Scientist: The target is the bacterial ATP synthase epsilon chain: MKFFLEIITPERLAYKDEVDMVTAPTARGIIGVLAHHVPLFTRLLDGEVKITKGSEEFFLAIGGGFMEVTKDRVSILVTRAVHARELNEVEIKKAESRARDALSRGVKGAELVEAQSLLRRTLLEMKVVRRKRLVIH

The starting nanobody, numbered sequentially rather than by an antibody scheme, is: EVQLVESGGGLVQAGGSLRLSCAASGSISSVRFIGWYRQAPGKQRVVVASINSRGGTFYSNSVKGRFTISRDNAKNTVYLQMNSLKPEDTAVYYCWLYDSSSNLYWGQGTQVTVSS

Here is the predicted structure of the unmutated complex.
């Protein structure tokens, strides 16, 4: 049984389809949502979203936001959402190196917060891109 | 098609309060989500607060307990009451609307600056 899923970012509607399941990272752990899930309105953390549609699985790296589960749809509103196929491993490695270099130089204040955030994001994106690589060949 | 106009931003000292308004050119009573994002210098735009069509509210962890989102459907206006402001709340605040046809609309943004 399927339900409508929407994933929305400030820039675009990143995903819209009928799906079998969505798995998302919440403050209380990773949850899976199927059709007829009880109503839920909850915070999402940075992390991996998995979408199951038939025999297919899709993976996205998301920034934090929220998820609304209603009777007939799930809406995920996040700061960013990037499909595995949109990620470039070389560029992620470059960004990771820049973040690690900044941390090793002992940057402080806003620059420290930015480097820590970039490092977390790039590690998440590397995990997501590597899932797609294992599947594509 | 929907226009969003923010107002109420400005300069305020830490511990102070501001109330942001977002006037929509059309009805907001049936939109799926309406609310506020903010963008600090050099950072991505992040969600601050939202309100759904049934009046359910969401707040980011950094503002929960300090900010209150509300709406007046008769005036097609959404408000963000910001109390106990901190320097890290300094950002451009954007009104945002997601309608029943899956269209996204943004306001132009209003600057909030919190001095220490």
């Amino acid at each position: 049984m399927k339900f409508f899923l929407e994933i929305i970012t400030p820039e675009r509607l990143a995903y819209k389809d009928e799906v079998d399941m969505v798995t998302a990272p919440t403050a209380r752990g990773i949850i899976g949502v199927l059709a007829h899930h009880v109503p839920l309105f909850t915070r999402l953390l940075d992390g991996e979203v998995k979408i199951t549609k038939g025999s297919e699985e899709f993976f996205l790296a998301i920034g934090g936001g929220f998820m609304e589960v209603t009777k007939d749809r799930v809406s995920i509103l996040v700061t960013r959402a990037v499909h595995a196929r949109e990620l470039n491993e070389v560029e992620i490695k470059k960004a990771e190196s820049r973040a690690r270099d900044a941390l090793s130089r002992g940057v402080k204040g806003a620059e420290l917060v930015e480097a820590q955030s970039l490092l977390r994001r790039t590690l998440l994106e590397m995990k997501v891109v590597r899932r797609k690589r294992l599947v594509i060949h | 098609e929907v226009q969003l106009v923010e107002s109420g931003g400005g300069l305020v000292q830490a511990g102070g309060s501001l109330r942001l308004s977002c006037a929509a050119s059309g009805s907001i009573s049936s939109v799926r989500f309406i609310g506020w994002y903010r963008q600090a210098p050099g950072k991505q735009r992040v969600v601050v607060a939202s309100i759904n069509s049934r009046g359910g509210t969401f707040y980011s962890n950094s503002v929960k307990g300090r900010f209150t989102i509300s709406r007046d459907n008769a005036k097609n206006t959404v408000y963000l009451q910001m109390n106990s402001l901190k320097p890290e709340d300094t950002a451009v605040y954007y009104c945002w609307l997601y309608d029943s046809s899956s269209n996204l609309y943004w306001g132009q943004g209003t600057q909030v600056t919190v001095s220490s």

Colleague: All the structures and binding outcomes here are computed predictions, not measurements.

Scientist: What is your verdict on L104N in the binder's CDR3: a help, a hindrance, or neither for binding?

Colleague: Neither, by the prediction, so the starting design remains the running best. Leucine only grazes the target's I8, T9 and P10, and the more polar asparagine only grazes I8 and T9. There seems to be little grip to lose.

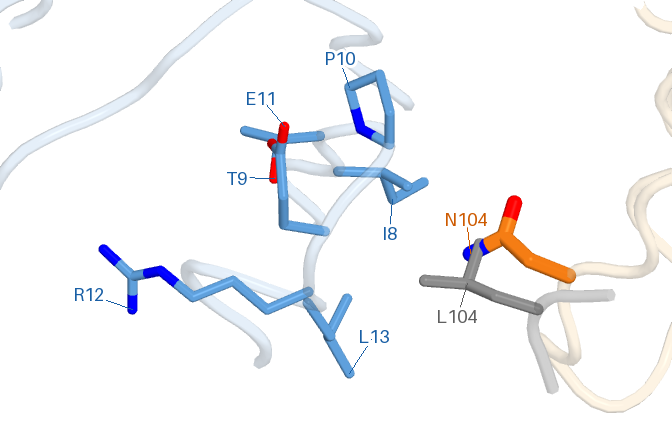
L104N beside target residues I8 to L13, with the old side chain gray, the new one orange and the target's residues blue. Each close-up shows one of several predicted models, with close polar atoms joined by dashes; the text follows the consensus of the predictions, so the two can differ.

Scientist: Pick the word for the binding of W96I, also in CDR3: stronger or weaker?

Colleague: Weaker, as modelled. Tryptophan rests against the target's I8 and L77, while the variant has no reliable placement. Isoleucine is probably too small to replace the broad ring on these hydrophobic strand residues.

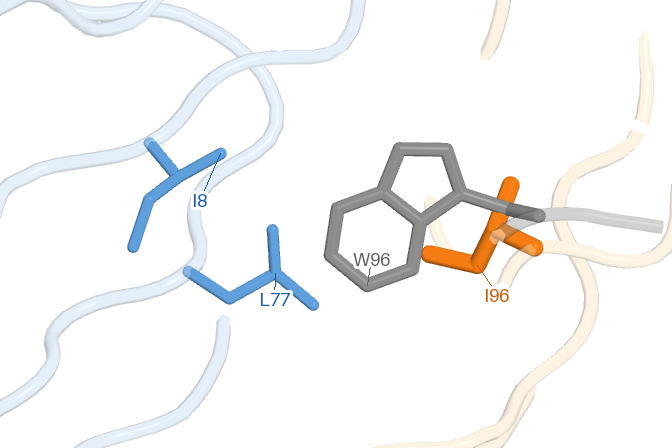
W96I with the target's I8 and L77.

Scientist: Might a variant with R32H in CDR1, plus R54H and F58I in CDR2, bind more poorly?

Colleague: No, it is expected to bind better, and it becomes the running best. H32 gives up arginine's salt bridge to the target's E6, but replaces a like-charge encounter with target R73 by a hydrogen bond. Position 54 goes from marginal contact to nothing steady. I58 keeps phenylalanine's packing against the target's F41, R43 and F66, and trades G65 for T42. The branched side chain may fit better there, but no single substitution can take the credit.

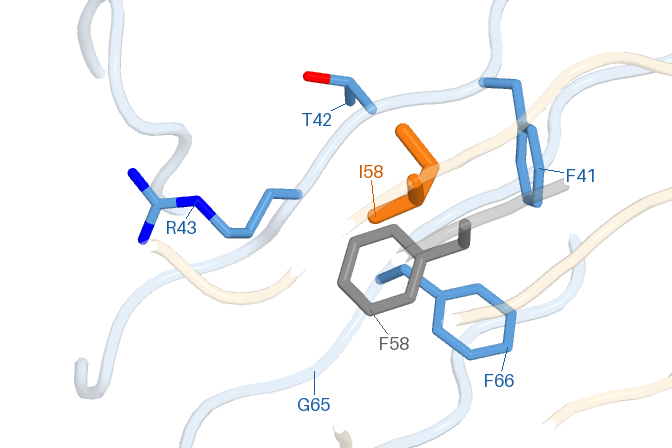
F58I with the target's F41, T42, R43, G65 and F66.

Scientist: Is I58F together with Y98W in CDR3 a help, a hindrance, or neither?

Colleague: A large predicted hindrance. In the running best, I58 sits on the target's patch around F41 and F66, while Y98 hydrogen-bonds to target E6 and lies against E6 and I8. The variant cannot be placed with confidence, so its contacts offer no explanation. Two bulkier side chains may crowd the interface.

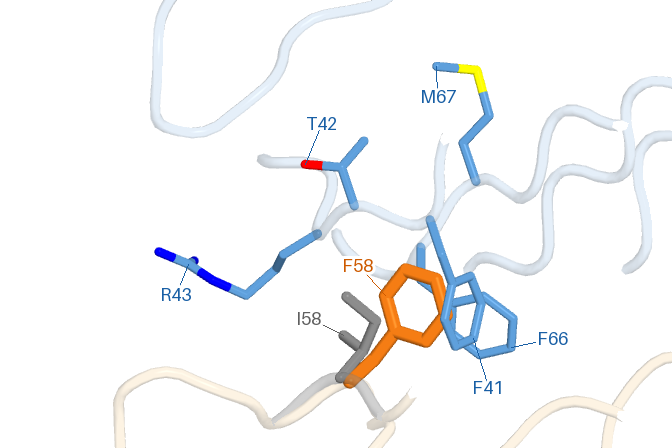
I58F, laid onto the earlier design's pose, with the target's F41, T42, R43, F66 and M67.

Scientist: Stronger or weaker for H32R with the CDR3 substitution S102Q?

Colleague: Stronger in the prediction, and both carry forward. R32 regains the salt bridge to target E6 and hydrogen-bonds to S75, though it again lies near the target's positive R73. Serine 102 bonds to target E6 here, whereas the longer glutamine reaches both E6 and K16. Together, these polar links plausibly outweigh the repulsion.

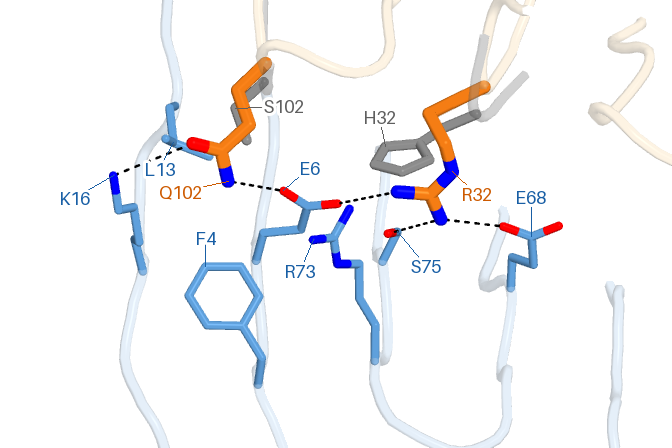
H32R and S102Q with the target's F4, E6, L13, K16, E68, R73 and S75.

Scientist: Might I58F with Q102S be expected to bind more poorly?

Colleague: Yes, far poorer binding is expected. F58 touches the target's G65 and R43 but leaves T42, and S102 keeps the bond to target E6 but loses K16. The binder's F33 and N52 also come away from target F41, and its V47 from target F66. This suggests that I58, Q102 or both are valuable.

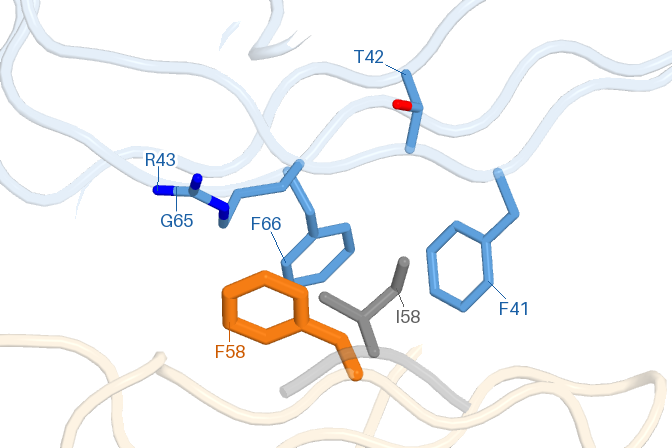
I58F with the target's F41, T42, R43, G65 and F66.

Scientist: What is your verdict on Y59E in CDR2?

Colleague: A predicted help, giving a new running best. Tyrosine hardly meets the target's R43, whereas E59 hydrogen-bonds to it through its own backbone. The binder's framework also gains contacts: Q44 with target T79, S60 with target F66 and K64 with target R43. A negative charge may be welcome near that arginine, but no salt bridge appears, so the benefit could come from how the binder settles.

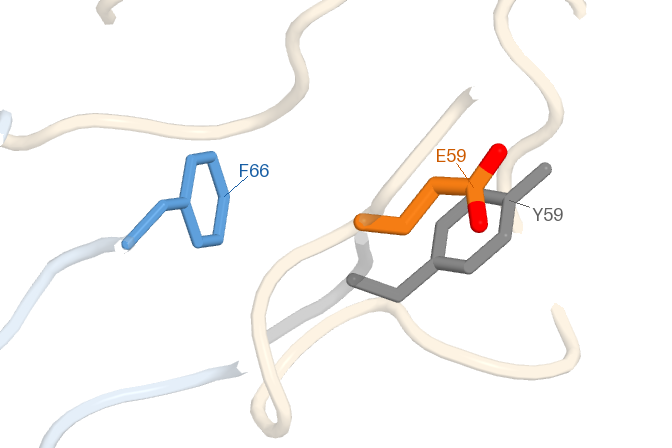
Y59E with the target's F66.

Scientist: Stronger or weaker when R32E joins S50N and I58T in CDR2?

Colleague: Much weaker, as computed, with no trustworthy bound arrangement. Glutamate puts a negative charge where arginine pairs with the target's acidic E6. Asparagine enlarges a small residue lying against target F66, and threonine makes position 58 less hydrophobic beside target F41 and F66. Any of these could contribute.

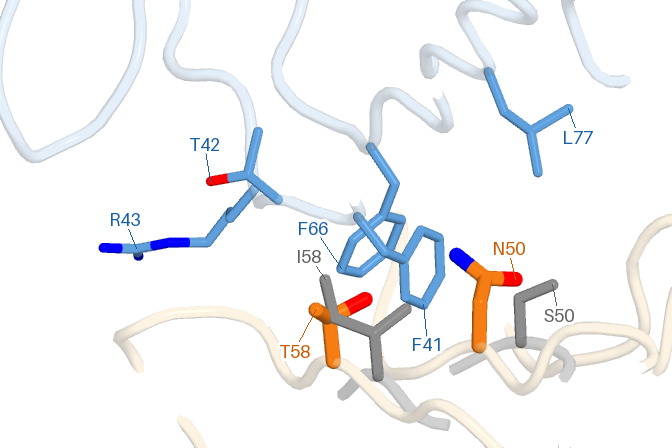
I58T and S50N with the target's F41, T42, R43, F66 and L77.

Scientist: Might L104Q bind more poorly?

Colleague: No, it is predicted to bind better and is kept. Leucine at this stage leans on the target's R12. Glutamine instead lies against target I8 and hydrogen-bonds to the backbone of T9, although the binder's W96 loses its I8 contact. Since asparagine made no difference earlier, glutamine's extra carbon may be what brings the amide within reach.

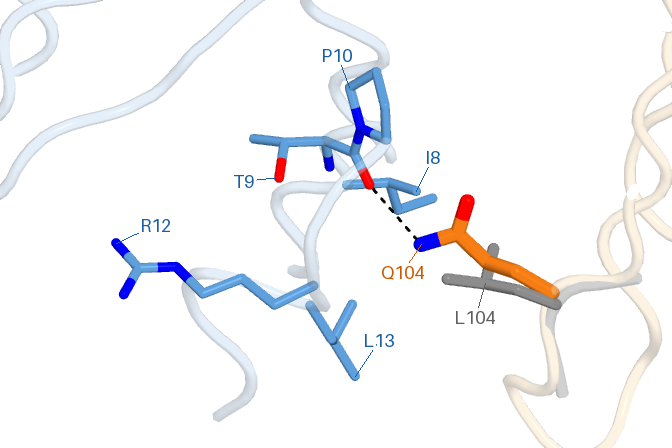
L104Q with the target's I8, T9, P10, R12 and L13.

Scientist: And Q104D: help, hindrance, or neither?

Colleague: A major hindrance in the model. Aspartate loses the hold on the target's I8 and T9 and merely brushes P10. It is shorter, its side chain cannot donate a hydrogen bond, and its charge is costly to shield from water, which may explain the drop. Binder contacts with target F41, F66 and L13 also fall away elsewhere.

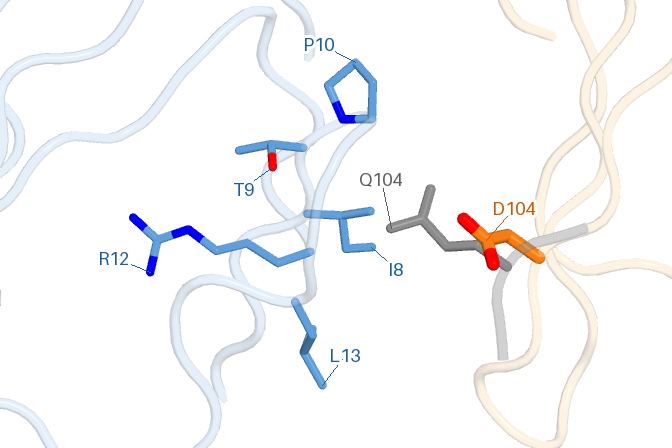
Q104D with the target's I8, T9, P10, R12 and L13.

Scientist: Which word fits N52D in CDR2 with Y98L: stronger or weaker?

Colleague: Weaker, by prediction. N52 hydrogen-bonds to the target's E68, and aspartate replaces that bond with two neighbouring negative charges. L98 still touches target I8 but loses E6. Repulsion and the missing ring are both plausible causes, and this variant cannot separate them.

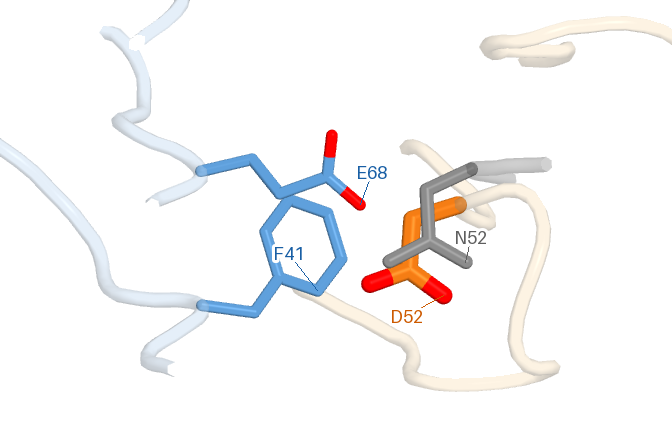
N52D with the target's F41 and E68.

Scientist: Would you expect S50P to bind more poorly?

Colleague: No, predicted binding is similar, so serine stays. Proline extends the contact with target F66 to F41 and L77. However, the binder's R32 loses its bond to target S75, and its S60 leaves target F66, so gains and losses may cancel.

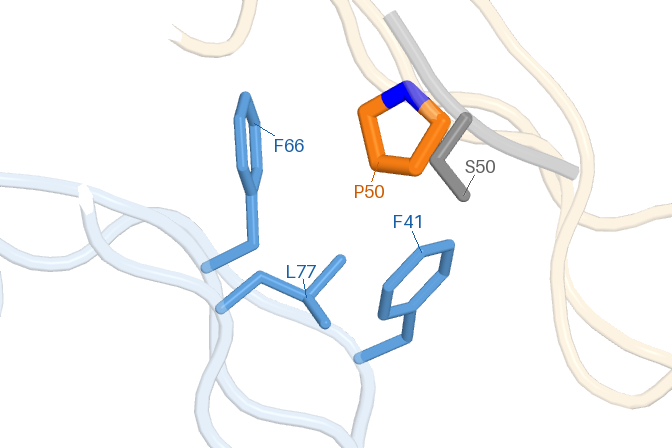
S50P with the target's F41, F66 and L77.

Scientist: How do you judge F33G in CDR1?

Colleague: A hindrance to predicted binding. The phenylalanine ring spans the target's F41, E68, S75 and L77, while glycine makes no lasting contact. Hydrogen bonds from the binder's R32 to target S75 and its E59 to target R43 vanish too, suggesting that the ring helps seat the wider interface.

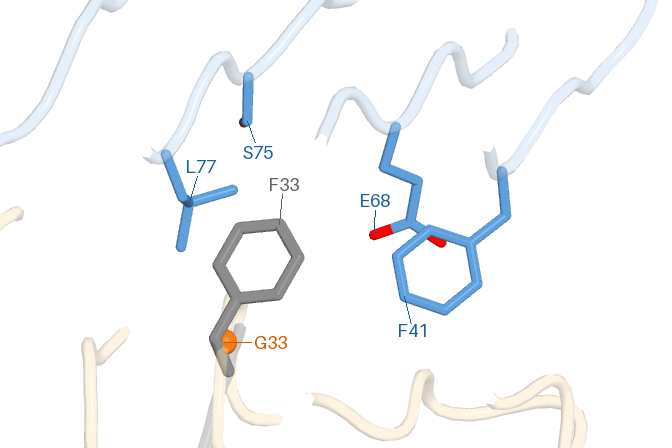
F33G with the target's F41, E68, S75 and L77.

Scientist: Stronger or weaker for R32Y, Y98R and Q102Y together?

Colleague: Far weaker, as modelled. Y32 still touches the target's R73 but loses the links to E6 and S75. Y102 lies against target F4 and E6, without glutamine's hydrogen bond or its contact with L13. R98 stays on target I8 and forms its own salt bridge to E6, which apparently cannot make up for the combined changes.

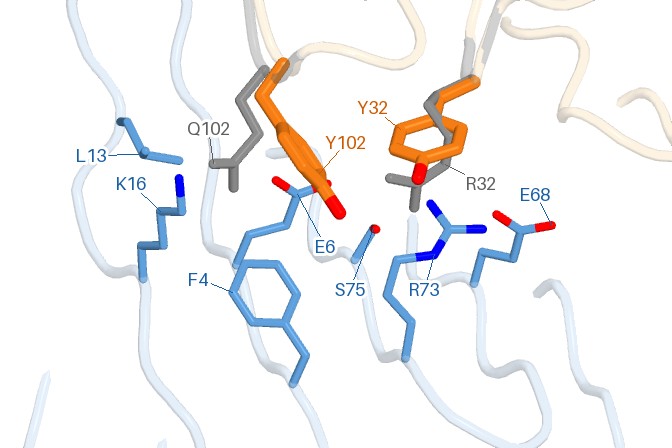
Q102Y and R32Y with the target's F4, E6, L13, K16, E68, R73 and S75.

Scientist: Might R32Q, I58Y and Y98K together bind more poorly?

Colleague: Yes, poorer binding is expected. Q32 hydrogen-bonds to the target's E68 and S75 but gives up the E6 salt bridge. K98 makes that bridge instead, while bringing its positive charge near target R73. Y58 bonds to the backbone of target G65 but leaves T42, and the binder's E59 loses its bond to target R43. The new polar contacts seem not to repay what they displace, though no one substitution can be blamed.

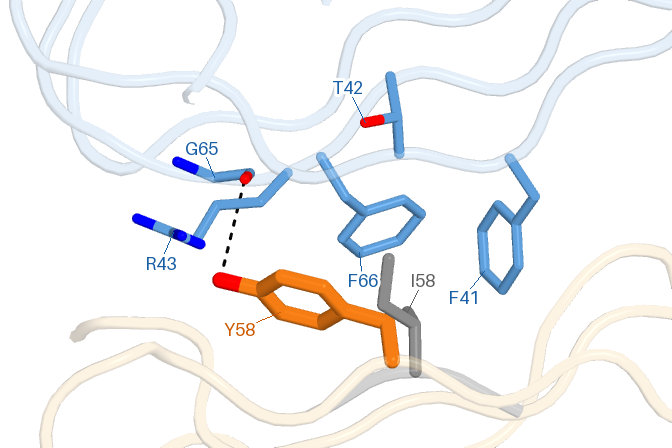
I58Y with the target's F41, T42, R43, G65 and F66.

Scientist: Is Y98F alone a help, a hindrance, or neither?

Colleague: Neither, really, in the prediction, and tyrosine stays. Phenylalanine loses the hydrogen bond to the target's E6 but still lies against E6 and I8. That suggests the ring's packing matters more than the hydroxyl.

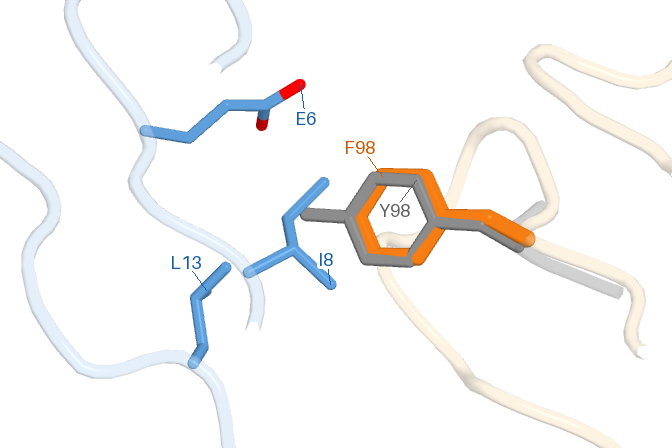
Y98F with the target's E6, I8 and L13.

Scientist: Stronger or weaker for Q104G?

Colleague: Weaker, as computed. Without a side chain, position 104 loses its packing on the target's I8 and its bond to the T9 backbone. The binder's W96 regains target I8 and its W106 bonds to the backbone of target P10, but these appear not to compensate.

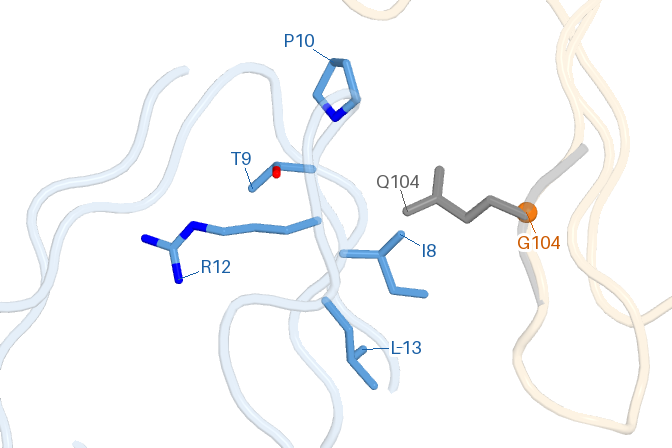
Q104G with the target's I8, T9, P10, R12 and L13.

Scientist: Which design is best overall?

Colleague: The one carrying R54H, F58I, Y59E, S102Q and L104Q. It is predicted to bind far better than the start, with a confidently modelled interface: EVQLVESGGGLVQAGGSLRLSCAASGSISSVRFIGWYRQAPGKQRVVVASINSHGGTIESNSVKGRFTISRDNAKNTVYLQMNSLKPEDTAVYYCWLYDSSQNQYWGQGTQVTVSS

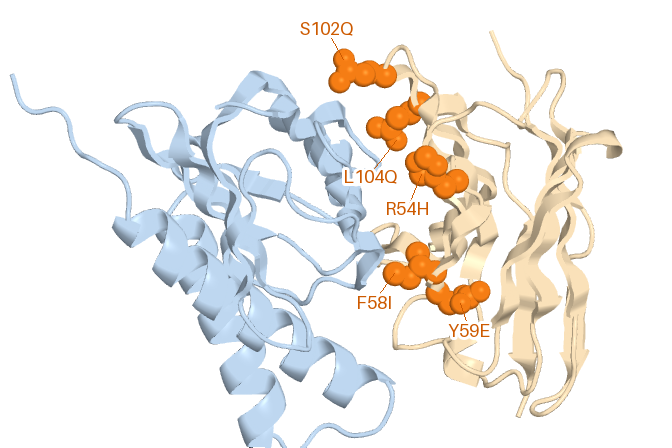
The whole final complex, with the target pale blue, the binder pale orange and the side chains that differ from the start as orange spheres.

Scientist: So what does this target want from a binder?

Colleague: The predictions favor hydrophobic cover for its exposed strands. That means the binder's F33 over target F41 and L77, its W96 on target L77, and a tyrosine or phenylalanine at 98 against target E6 and I8. Isoleucine at 58 appears to suit the target's F41 and F66, although it is never changed alone.

Around that core, they favor polar side chains that reach a partner: R32 and Q102 for target E6, N52 for target E68, and Q104 for the target's T9 backbone, along with E59 near target R43. Of these, only Q104 and E59 have support from single substitutions.

They argue against shrinking the rings at 33 and 96, or putting aspartate or glycine at 104. More tentatively, because the evidence comes from combined substitutions, they disfavor acidic residues at 32 and 52, which face the target's glutamates, and moving the positive charge from 32 to 98.